Side-chain swaps in an antibody Fv against an Enterococcus cecorum NAD(P)H-binding protein

The target was an NAD(P)H-binding protein from Enterococcus cecorum, possibly a single domain of it.

Target sequence: MKYRNILILGAAGQIARKLTTKLLLDSDLDIILYCRNVGQRLGLHHSRVTLVDGLFSEAAKLSELVSIVDLVYINTMENPKDIRVIAEVLEKYPKVKLIGASMAGLHDEVLVN

Starting Fv: VH: QVQLQESGPGLVAPSQSLSITCTVSGFSLTSHFVNWVRQPPGKGLEWLGMIASLGIPRYNSALKSRLSISKDNSKSQVFLKMNSLHTDDTARYYCARGPGSGFDYWGQGTTLTVSS VL: DIVLTQSPASLSASVGETVTITCRASGNLYKFAAWYQQKQGKSPQLLVYYADKLADGVPSRFSGSGSGTQYSLKINSLQPDDFGSYYCQHADARGPTFGGGTKLEIK

Modelled complex:
Amino acid sequence: MKYRNILILGAAGQIARKLTTKLLLDSDLDIILYCRNVGQRLGLHHSRVTLVDGLFSEAAKLSELVSIVDLVYINTMENPKDIRVIAEVLEKYPKVKLIGASMAGLHDEVLVN
Amino acid sequence: QVQLQESGPGLVAPSQSLSITCTVSGFSLTSHFVNWVRQPPGKGLEWLGMIASLGIPRYNSALKSRLSISKDNSKSQVFLKMNSLHTDDTARYYCARGPGSGFDYWGQGTTLTVSS
Amino acid sequence: DIVLTQSPASLSASVGETVTITCRASGNLYKFAAWYQQKQGKSPQLLVYYADKLADGVPSRFSGSGSGTQYSLKINSLQPDDFGSYYCQHADARGPTFGGGTKLEIK
Repeated sequence: MKYRNILILGAAGQIARKLTTKLLLDSDLDIILYCRNVGQRLGLHHSRVTLVDGLFSEAAKLSELVSIVDLVYINTMENPKDIRVIAEVLEKYPKVKLIGASMAGLHDEVLVN
Repeated sequence: QVQLQESGPGLVAPSQSLSITCTVSGFSLTSHFVNWVRQPPGKGLEWLGMIASLGIPRYNSALKSRLSISKDNSKSQVFLKMNSLHTDDTARYYCARGPGSGFDYWGQGTTLTVSS
Repeated sequence: DIVLTQSPASLSASVGETVTITCRASGNLYKFAAWYQQKQGKSPQLLVYYADKLADGVPSRFSGSGSGTQYSLKINSLQPDDFGSYYCQHADARGPTFGGGTKLEIK
């Protein structure tokens, strides 16, 4: 199965920026980059990139974005409330695959709760 | 009341482009998705694509190279453009409001005939 | 892409009978299945969403059921106004697909 679309949450983080660059070079994925003040923090212009400004507390906006992608990558590790909001959204869309959740703490928060 | 209404050219020659407008009322394009669906005469329903509340479109993968969907939130209008028309594109074209659980309101549709 | 196989393609039934239409999916829909009625010359109308929830204004003689890859629409006590075409749908914002339809004719 070929993935077509990815949502990157916390898109201005160091790891997320490197992942975005690698995905644009090594894949044909369409990419949605999500974080607060995304336009000011990222100067990226690419035909496959969409910038969406928002907070992890905006459950309705996250739900829309998750509903239209194949993959989600989470670049934040620290705030359990944000992780819980994202996990609750993902429960509504069980067909969407979470990547980057190989890290044990993030997997435990998403998969156990 | 929620309403959707399609308007289009009716008749178009092969190889030309189609433009259809869906005008909505009773809801905001900033809070709902709008889908495009077509139905050839005597045939079933085929999803063409949609535009999400945030303005991000998605397309039927088989038709993606020929489709463009956009909107103007202030005019309450959604636009479907299809290039390189074939006679097989003859169909009734609908716009429909749809959360991901189903399409709850449909326009009456507009007929497109692609003929020389 | 999820392929939906709808059966039967057509059927005839009398007023007062109960009919069942089925929809088999090529993969798990996770109950994201919808059913539509389309009367001759009209737009489709949503009957059922999330496999078993009735849309507003739909008579209780309609019911949906199913999970996984198999879903059904049941119409109890057929009325003359119920004949037309019925479509199942995989309700997915990224690429919804429709079944081929069932034409219900009244004897």

All structures and outcomes described here were computed, and remain predictions untested by experiment.

The first variant combined H:L54→K, L:Y30→W and L:H90→E (H: and L: mark the binder's heavy and light chains, each numbered sequentially; target residues have no prefix). The prediction was that binding went sharply down. H:L54 had rested against K61, E64 and L65 on a target helix, L:Y30 had lain against P94 and K95, and L:H90 had hydrogen-bonded to K95. The variant could not be placed reliably, so its contacts were unknown. The starting design remained the baseline.

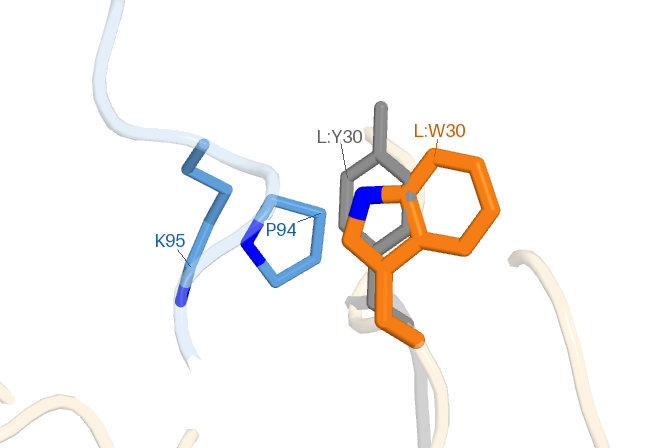
L:Y30→W near P94 and K95, overlaid on the baseline pose, with the old side chain gray, the new one orange and target residues blue. The close-ups each come from a single predicted structure, whose polar contacts are dashed; the discussion ignores those that don't recur across predictions.

For the variant with H:L54→I and L:Y30→Q, the interface was predicted to bind far worse. No dependable pose emerged. Isoleucine branches closer to the backbone than leucine and may have fitted the helix poorly, while glutamine offered no ring to lay against P94. Neither swap was kept.

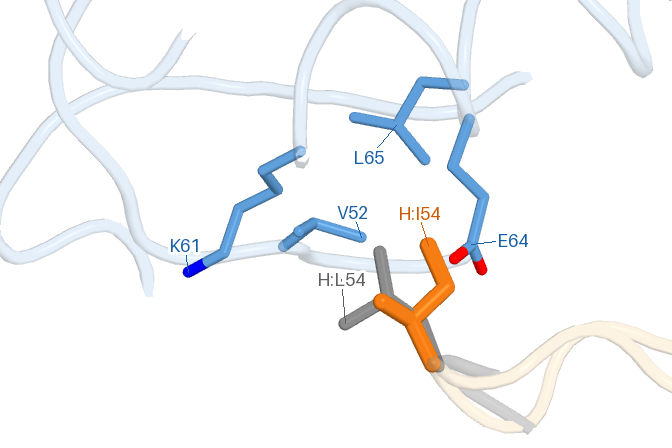
H:L54→I near V52, K61, E64 and L65, overlaid on the baseline pose.

Predicted binding after H:F33→M, H:R58→Q and L:Y30→R was much weaker. H:F33 had covered E64 and I68, and H:R58 had lain along N5 and I68, hydrogen-bonding to the I68 backbone. The new arrangement was unresolved, although losing two rings and placing a positive charge near K95 were plausible costs. The baseline stood.

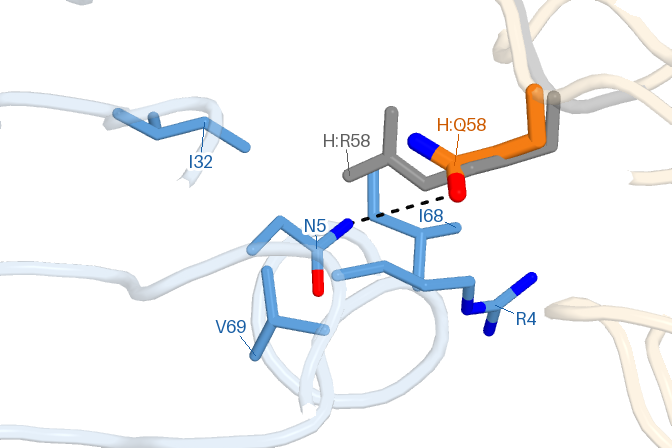
H:R58→Q with R4, N5, I32, I68 and V69.

The binder bearing H:R58→I, L:D92→E and L:R94→L was predicted to stick to the target better than the baseline. In CDR-L3, L:R94 had formed a salt bridge with D70 and a hydrogen bond to the V69 backbone, but had sat close to the like charge of K95. Leucine instead nestled against R4, I68, V69 and D70, its backbone hydrogen-bonding to R4. L:E92 preserved the salt bridge to K95, whereas H:I58 only grazed N5 and I68, and L:H90 lost its hydrogen bond. Relief of charge repulsion may have outweighed the losses, though no swap was isolated. All three entered the baseline.

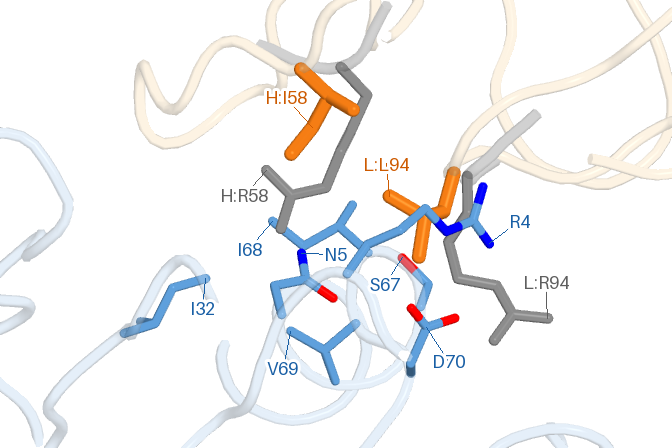
L:R94→L and H:R58→I with R4, N5, S67, I68, V69 and D70.

The computed call for H:F33→W with H:L54→I was a steep drop in binding. Both original residues had touched E64, so a bulkier ring and a differently branched chain may have disturbed the same stretch of helix. No trustworthy pose was available to check this, and both swaps were dropped.

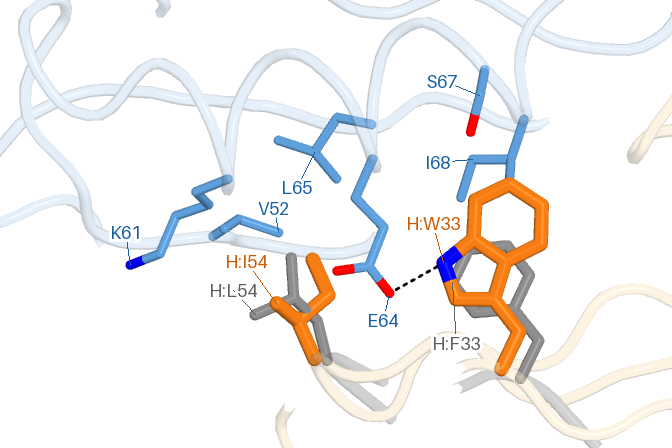
H:L54→I and H:F33→W with K61, E64, L65, S67 and I68.

With H:S53→G and H:I58→R, the modelled interface bound better. The restored arginine lay along N5 and I68 again and hydrogen-bonded to both N5 and the I68 backbone, which isoleucine's side chain could not do. Glycine kept the backbone hydrogen bond from H:53 to E64. Elsewhere, H:A52 came against E64 and L:A93 against S67, while L:L94 stopped leaning on R4. The arginine offered the most visible explanation, but the swaps were made together, and both were carried forward.

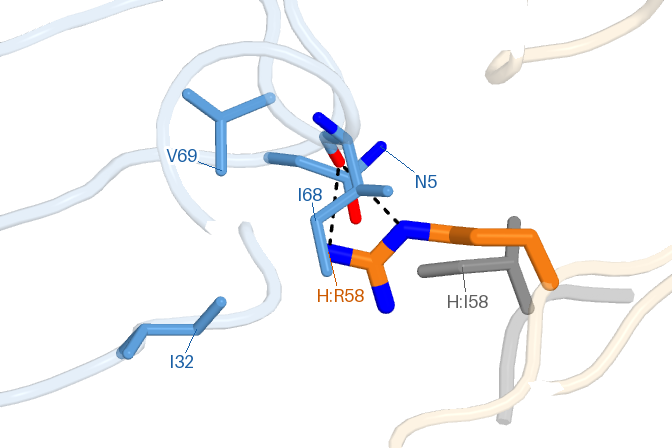
H:I58→R with N5, I32, I68 and V69.

Binding after H:G53→V, H:I56→T and H:R58→V was predicted to be far weaker. H:I56 had spanned the strand residue T50 and the helix residue I68. The variant's position was uncertain, but these CDR-H2 swaps reduced nonpolar bulk at H:56, removed the arginine's hydrogen-bonding group and may have crowded E64. None was retained.

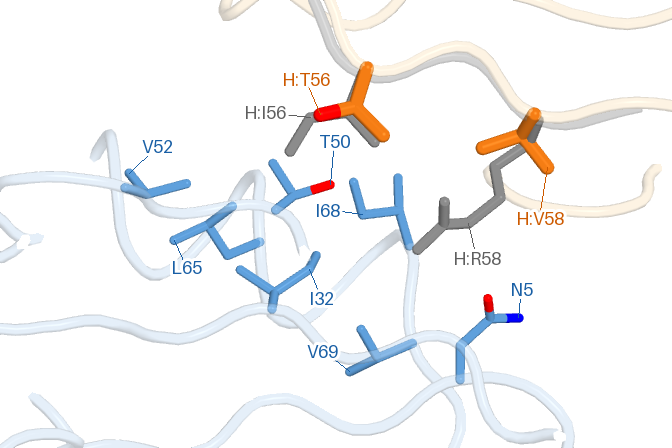
H:R58→V and H:I56→T near N5, T50, L65 and I68, overlaid on the baseline pose.

The binder carrying H:F33→R, H:R58→K and L:E92→V was expected to hold the target much less well than the baseline. It found no settled pose. Valine could not pair with K95, lysine had fewer ways to hydrogen-bond than arginine, and a charge replaced the ring beside I68. Any of these might have mattered, and the baseline was unchanged.

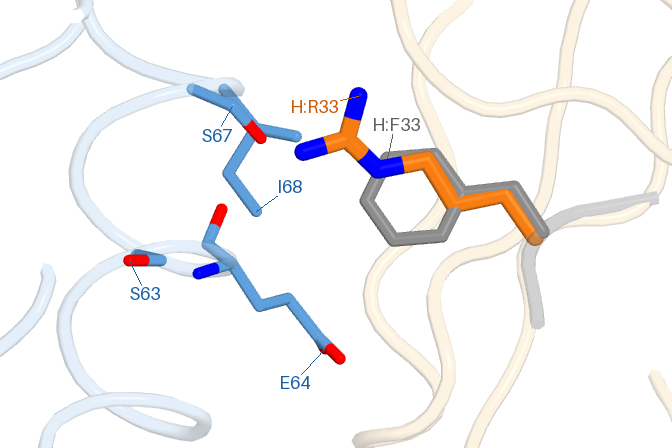
H:F33→R near S63, E64, S67 and I68, overlaid on the baseline pose.

For H:L54→F with L:E92→P, the prediction was that binding fell heavily. Proline removed the acidic partner of K95 and would have constrained CDR-L3, while phenylalanine may have been too large for the leucine's site. Without a credible pose these remained inferences. The variant was set aside.

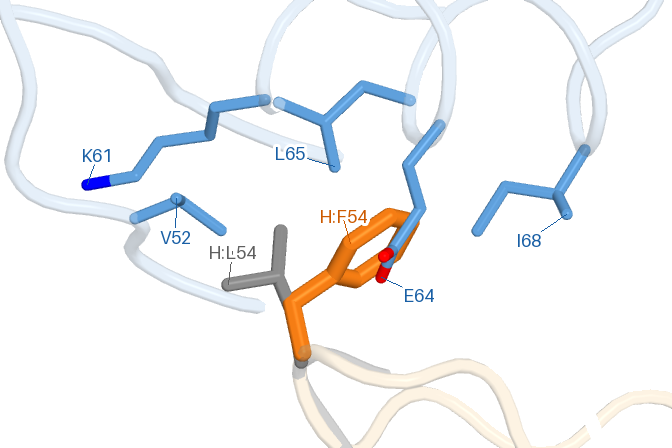
H:L54→F near K61, E64, L65 and I68, overlaid on the baseline pose.

For the L:Y30→F and L:F32→L variant, the interface was computed to bind worse. In CDR-L1, L:F30 still lay against P94 and K95, so that contact did not need the hydroxyl. L:F32 had brushed K92 and P94, and leucine made no lasting contact. These small changes did not clearly explain the decline, and neither swap was adopted.

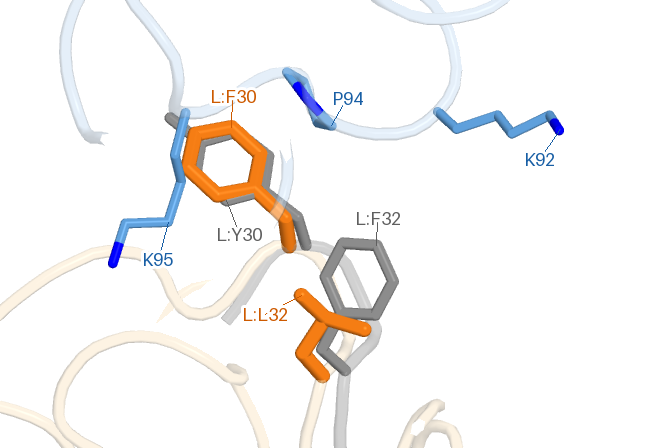
L:Y30→F and L:F32→L with K92, P94 and K95.

Predicted binding after H:G53→A and L:F32→Y was stronger. Where phenylalanine had only skimmed the target, tyrosine hydrogen-bonded to the backbone of K92, presumably through its added hydroxyl. H:A53 kept the backbone bond to E64 and may have stiffened the loop relative to glycine. Their shares of the gain could not be separated, and both joined the baseline.

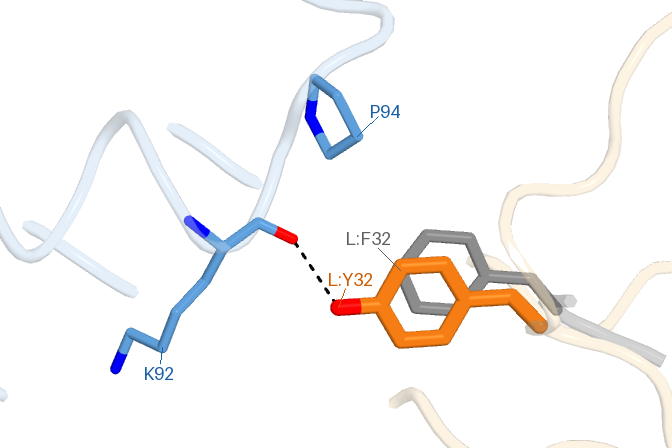
L:F32→Y with K92 and P94.

The binder bearing H:A53→S and H:L54→H was predicted to stick far worse than the baseline. Serine hydrogen-bonded to E64, but the backbone bonds from both positions to that residue disappeared. Histidine touched only K61, giving up leucine's contacts with E64 and L65. Since earlier baselines had accommodated serine, the polar ring at H:54 was the likelier cause. Both swaps were discarded.

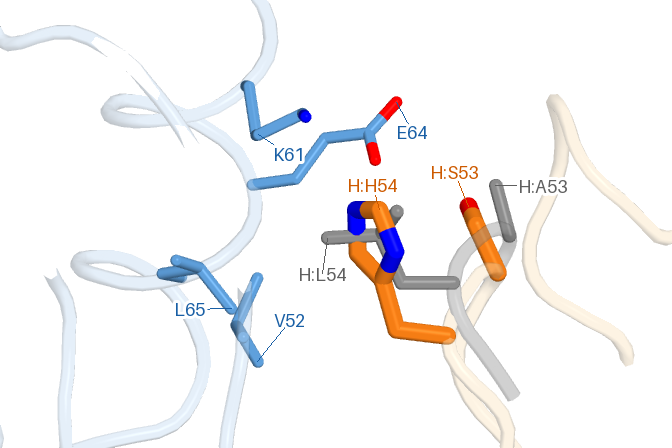
H:L54→H and H:A53→S with V52, K61, E64 and L65.

The modelled call for H:F33→K with H:M50→F was that binding went far down. Lysine gained a salt bridge to E64 and a hydrogen bond to S67 but gave up the ring's packing against E64 and I68. H:F50 touched I68 as methionine had, and L:L94 gained contact with D70. However, H:A52 left E64, L:A93 left S67, and H:L54 lost its backbone bond. The new polar contacts apparently did not repay a looser fit along the helix, and the baseline was kept.

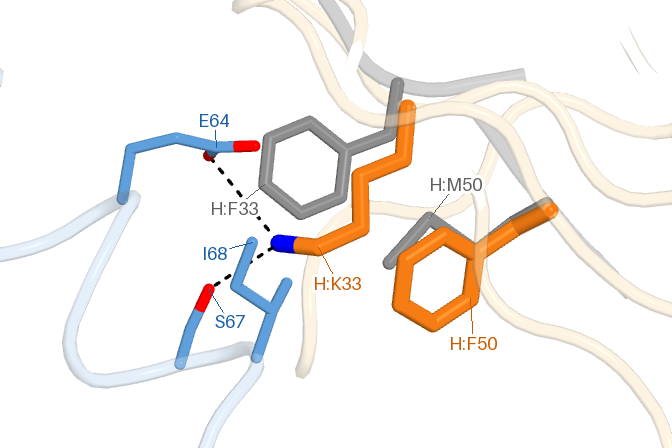
H:F33→K and H:M50→F with E64, S67 and I68.

With L:Y32→D and L:L94→Y, the interface was predicted to bind much worse. The short aspartate lost the hydrogen bond to the K92 backbone and made no stable contact. L:Y94 retained leucine's contacts with I68 and V69, reached R4 and hydrogen-bonded to D70. The visible loss thus lay at L:32, although a cost from the larger residue at L:94 was not excluded. Neither swap was carried forward.

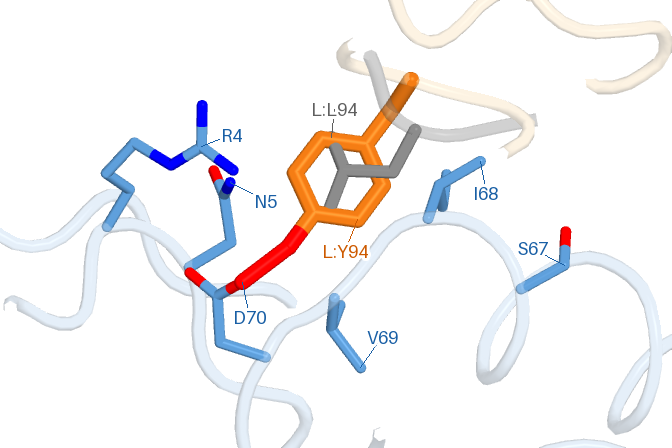
L:L94→Y with R4, N5, S67, I68, V69 and D70.

Computed binding after H:I56→P and L:L94→Y was far weaker. This time no reliable pose was obtained. Proline may have bent CDR-H2 and removed the packing against T50 and I68, but the tyrosine, present in two poor variants, also remained suspect. The baseline stood.

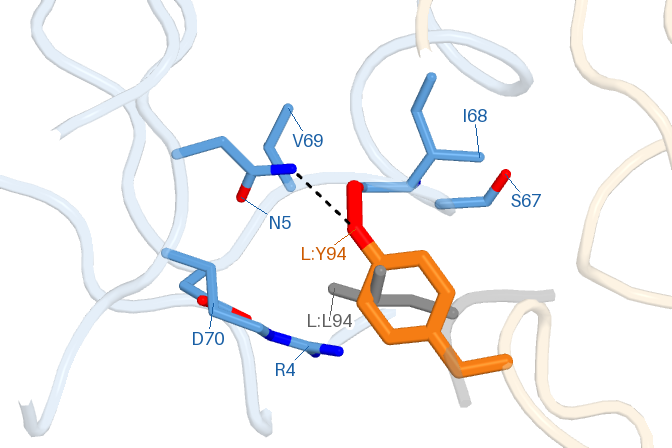
L:L94→Y with R4, N5, I68, V69 and D70.

The binder with H:L54→F, H:S101→K and L:L94→R was expected to stick far less well than the baseline. H:S101, in CDR-H3, had made no persistent target contact, and the variant's placement was too uncertain to interpret. The other swaps again enlarged H:54 and probably returned a positive charge to the vicinity of K95. None was kept.

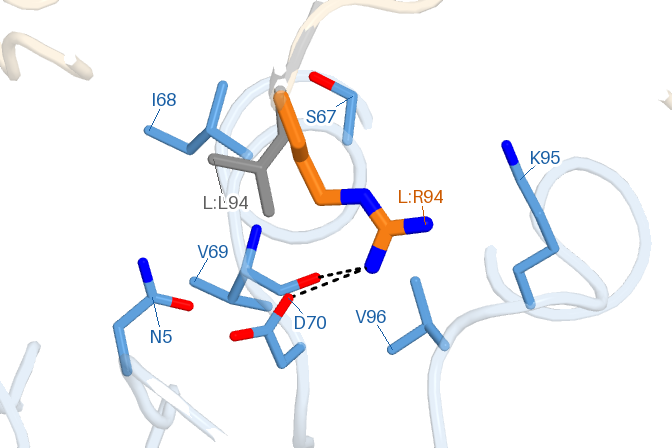
L:L94→R with S67, I68, V69, D70 and K95.

For H:F33→Y with H:L54→V, the prediction was that binding dropped sharply. Tyrosine stayed against E64 and added hydrogen bonds to its backbone and to S67, but both it and H:M50 lost contact with I68. Valine kept the contact and backbone bond with E64 yet no longer reached K61 or L65. Extra hydrogen bonds again seemed a poor exchange for nonpolar packing, and the baseline was retained.

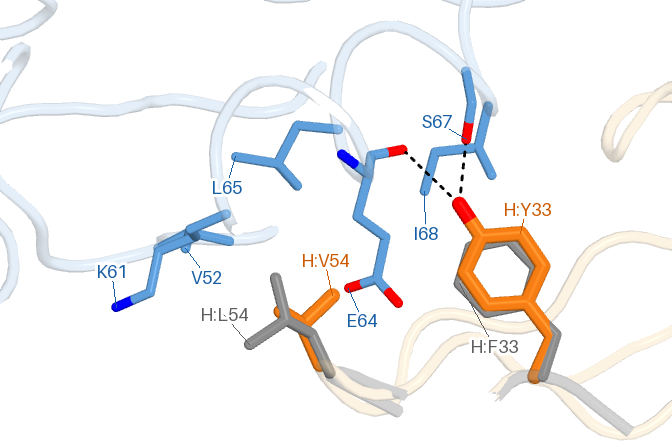
H:L54→V and H:F33→Y with K61, E64, L65, S67 and I68.

The best design was therefore the baseline established by H:G53→A and L:F32→Y. It differed from the start by H:S53→A, L:F32→Y, L:D92→E and L:R94→L, and was predicted to bind far better, with a confidently modelled interface.

Final Fv: VH: QVQLQESGPGLVAPSQSLSITCTVSGFSLTSHFVNWVRQPPGKGLEWLGMIAALGIPRYNSALKSRLSISKDNSKSQVFLKMNSLHTDDTARYYCARGPGSGFDYWGQGTTLTVSS VL: DIVLTQSPASLSASVGETVTITCRASGNLYKYAAWYQQKQGKSPQLLVYYADKLADGVPSRFSGSGSGTQYSLKINSLQPDDFGSYYCQHAEALGPTFGGGTKLEIK

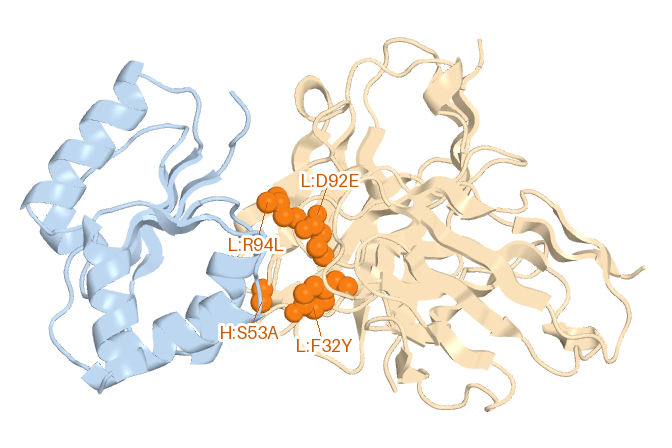
The final complex, with the target pale blue, the binder pale orange and side chains that differ from the start as orange spheres.

Overall, the predictions favored close nonpolar cover of the target helix from K61 to I68. This came from phenylalanine at H:33, methionine at H:50, isoleucine at H:56 and especially leucine at H:54, every replacement of which occurred in a much poorer variant. A small residue at H:53 accompanied backbone hydrogen bonds from H:53 and H:54 to E64, and arginine at H:58 supplied a bond to the I68 backbone. On the light chain, the predictions favored leucine at L:94 against I68 and V69, an acid at L:92 for K95, tyrosine at L:30 against P94 and K95, and tyrosine at L:32 to reach the K92 backbone. Framework salt bridges from H:K64 to D30 and from L:D1 to R4 completed the interface.

The predictions disfavored trading packing around L65 and I68 for polar contacts, shortening the ring at L:32, introducing proline into the contact loops and placing positive charge near K95. Because every variant combined swaps, these preferences were inferred from patterns across variants.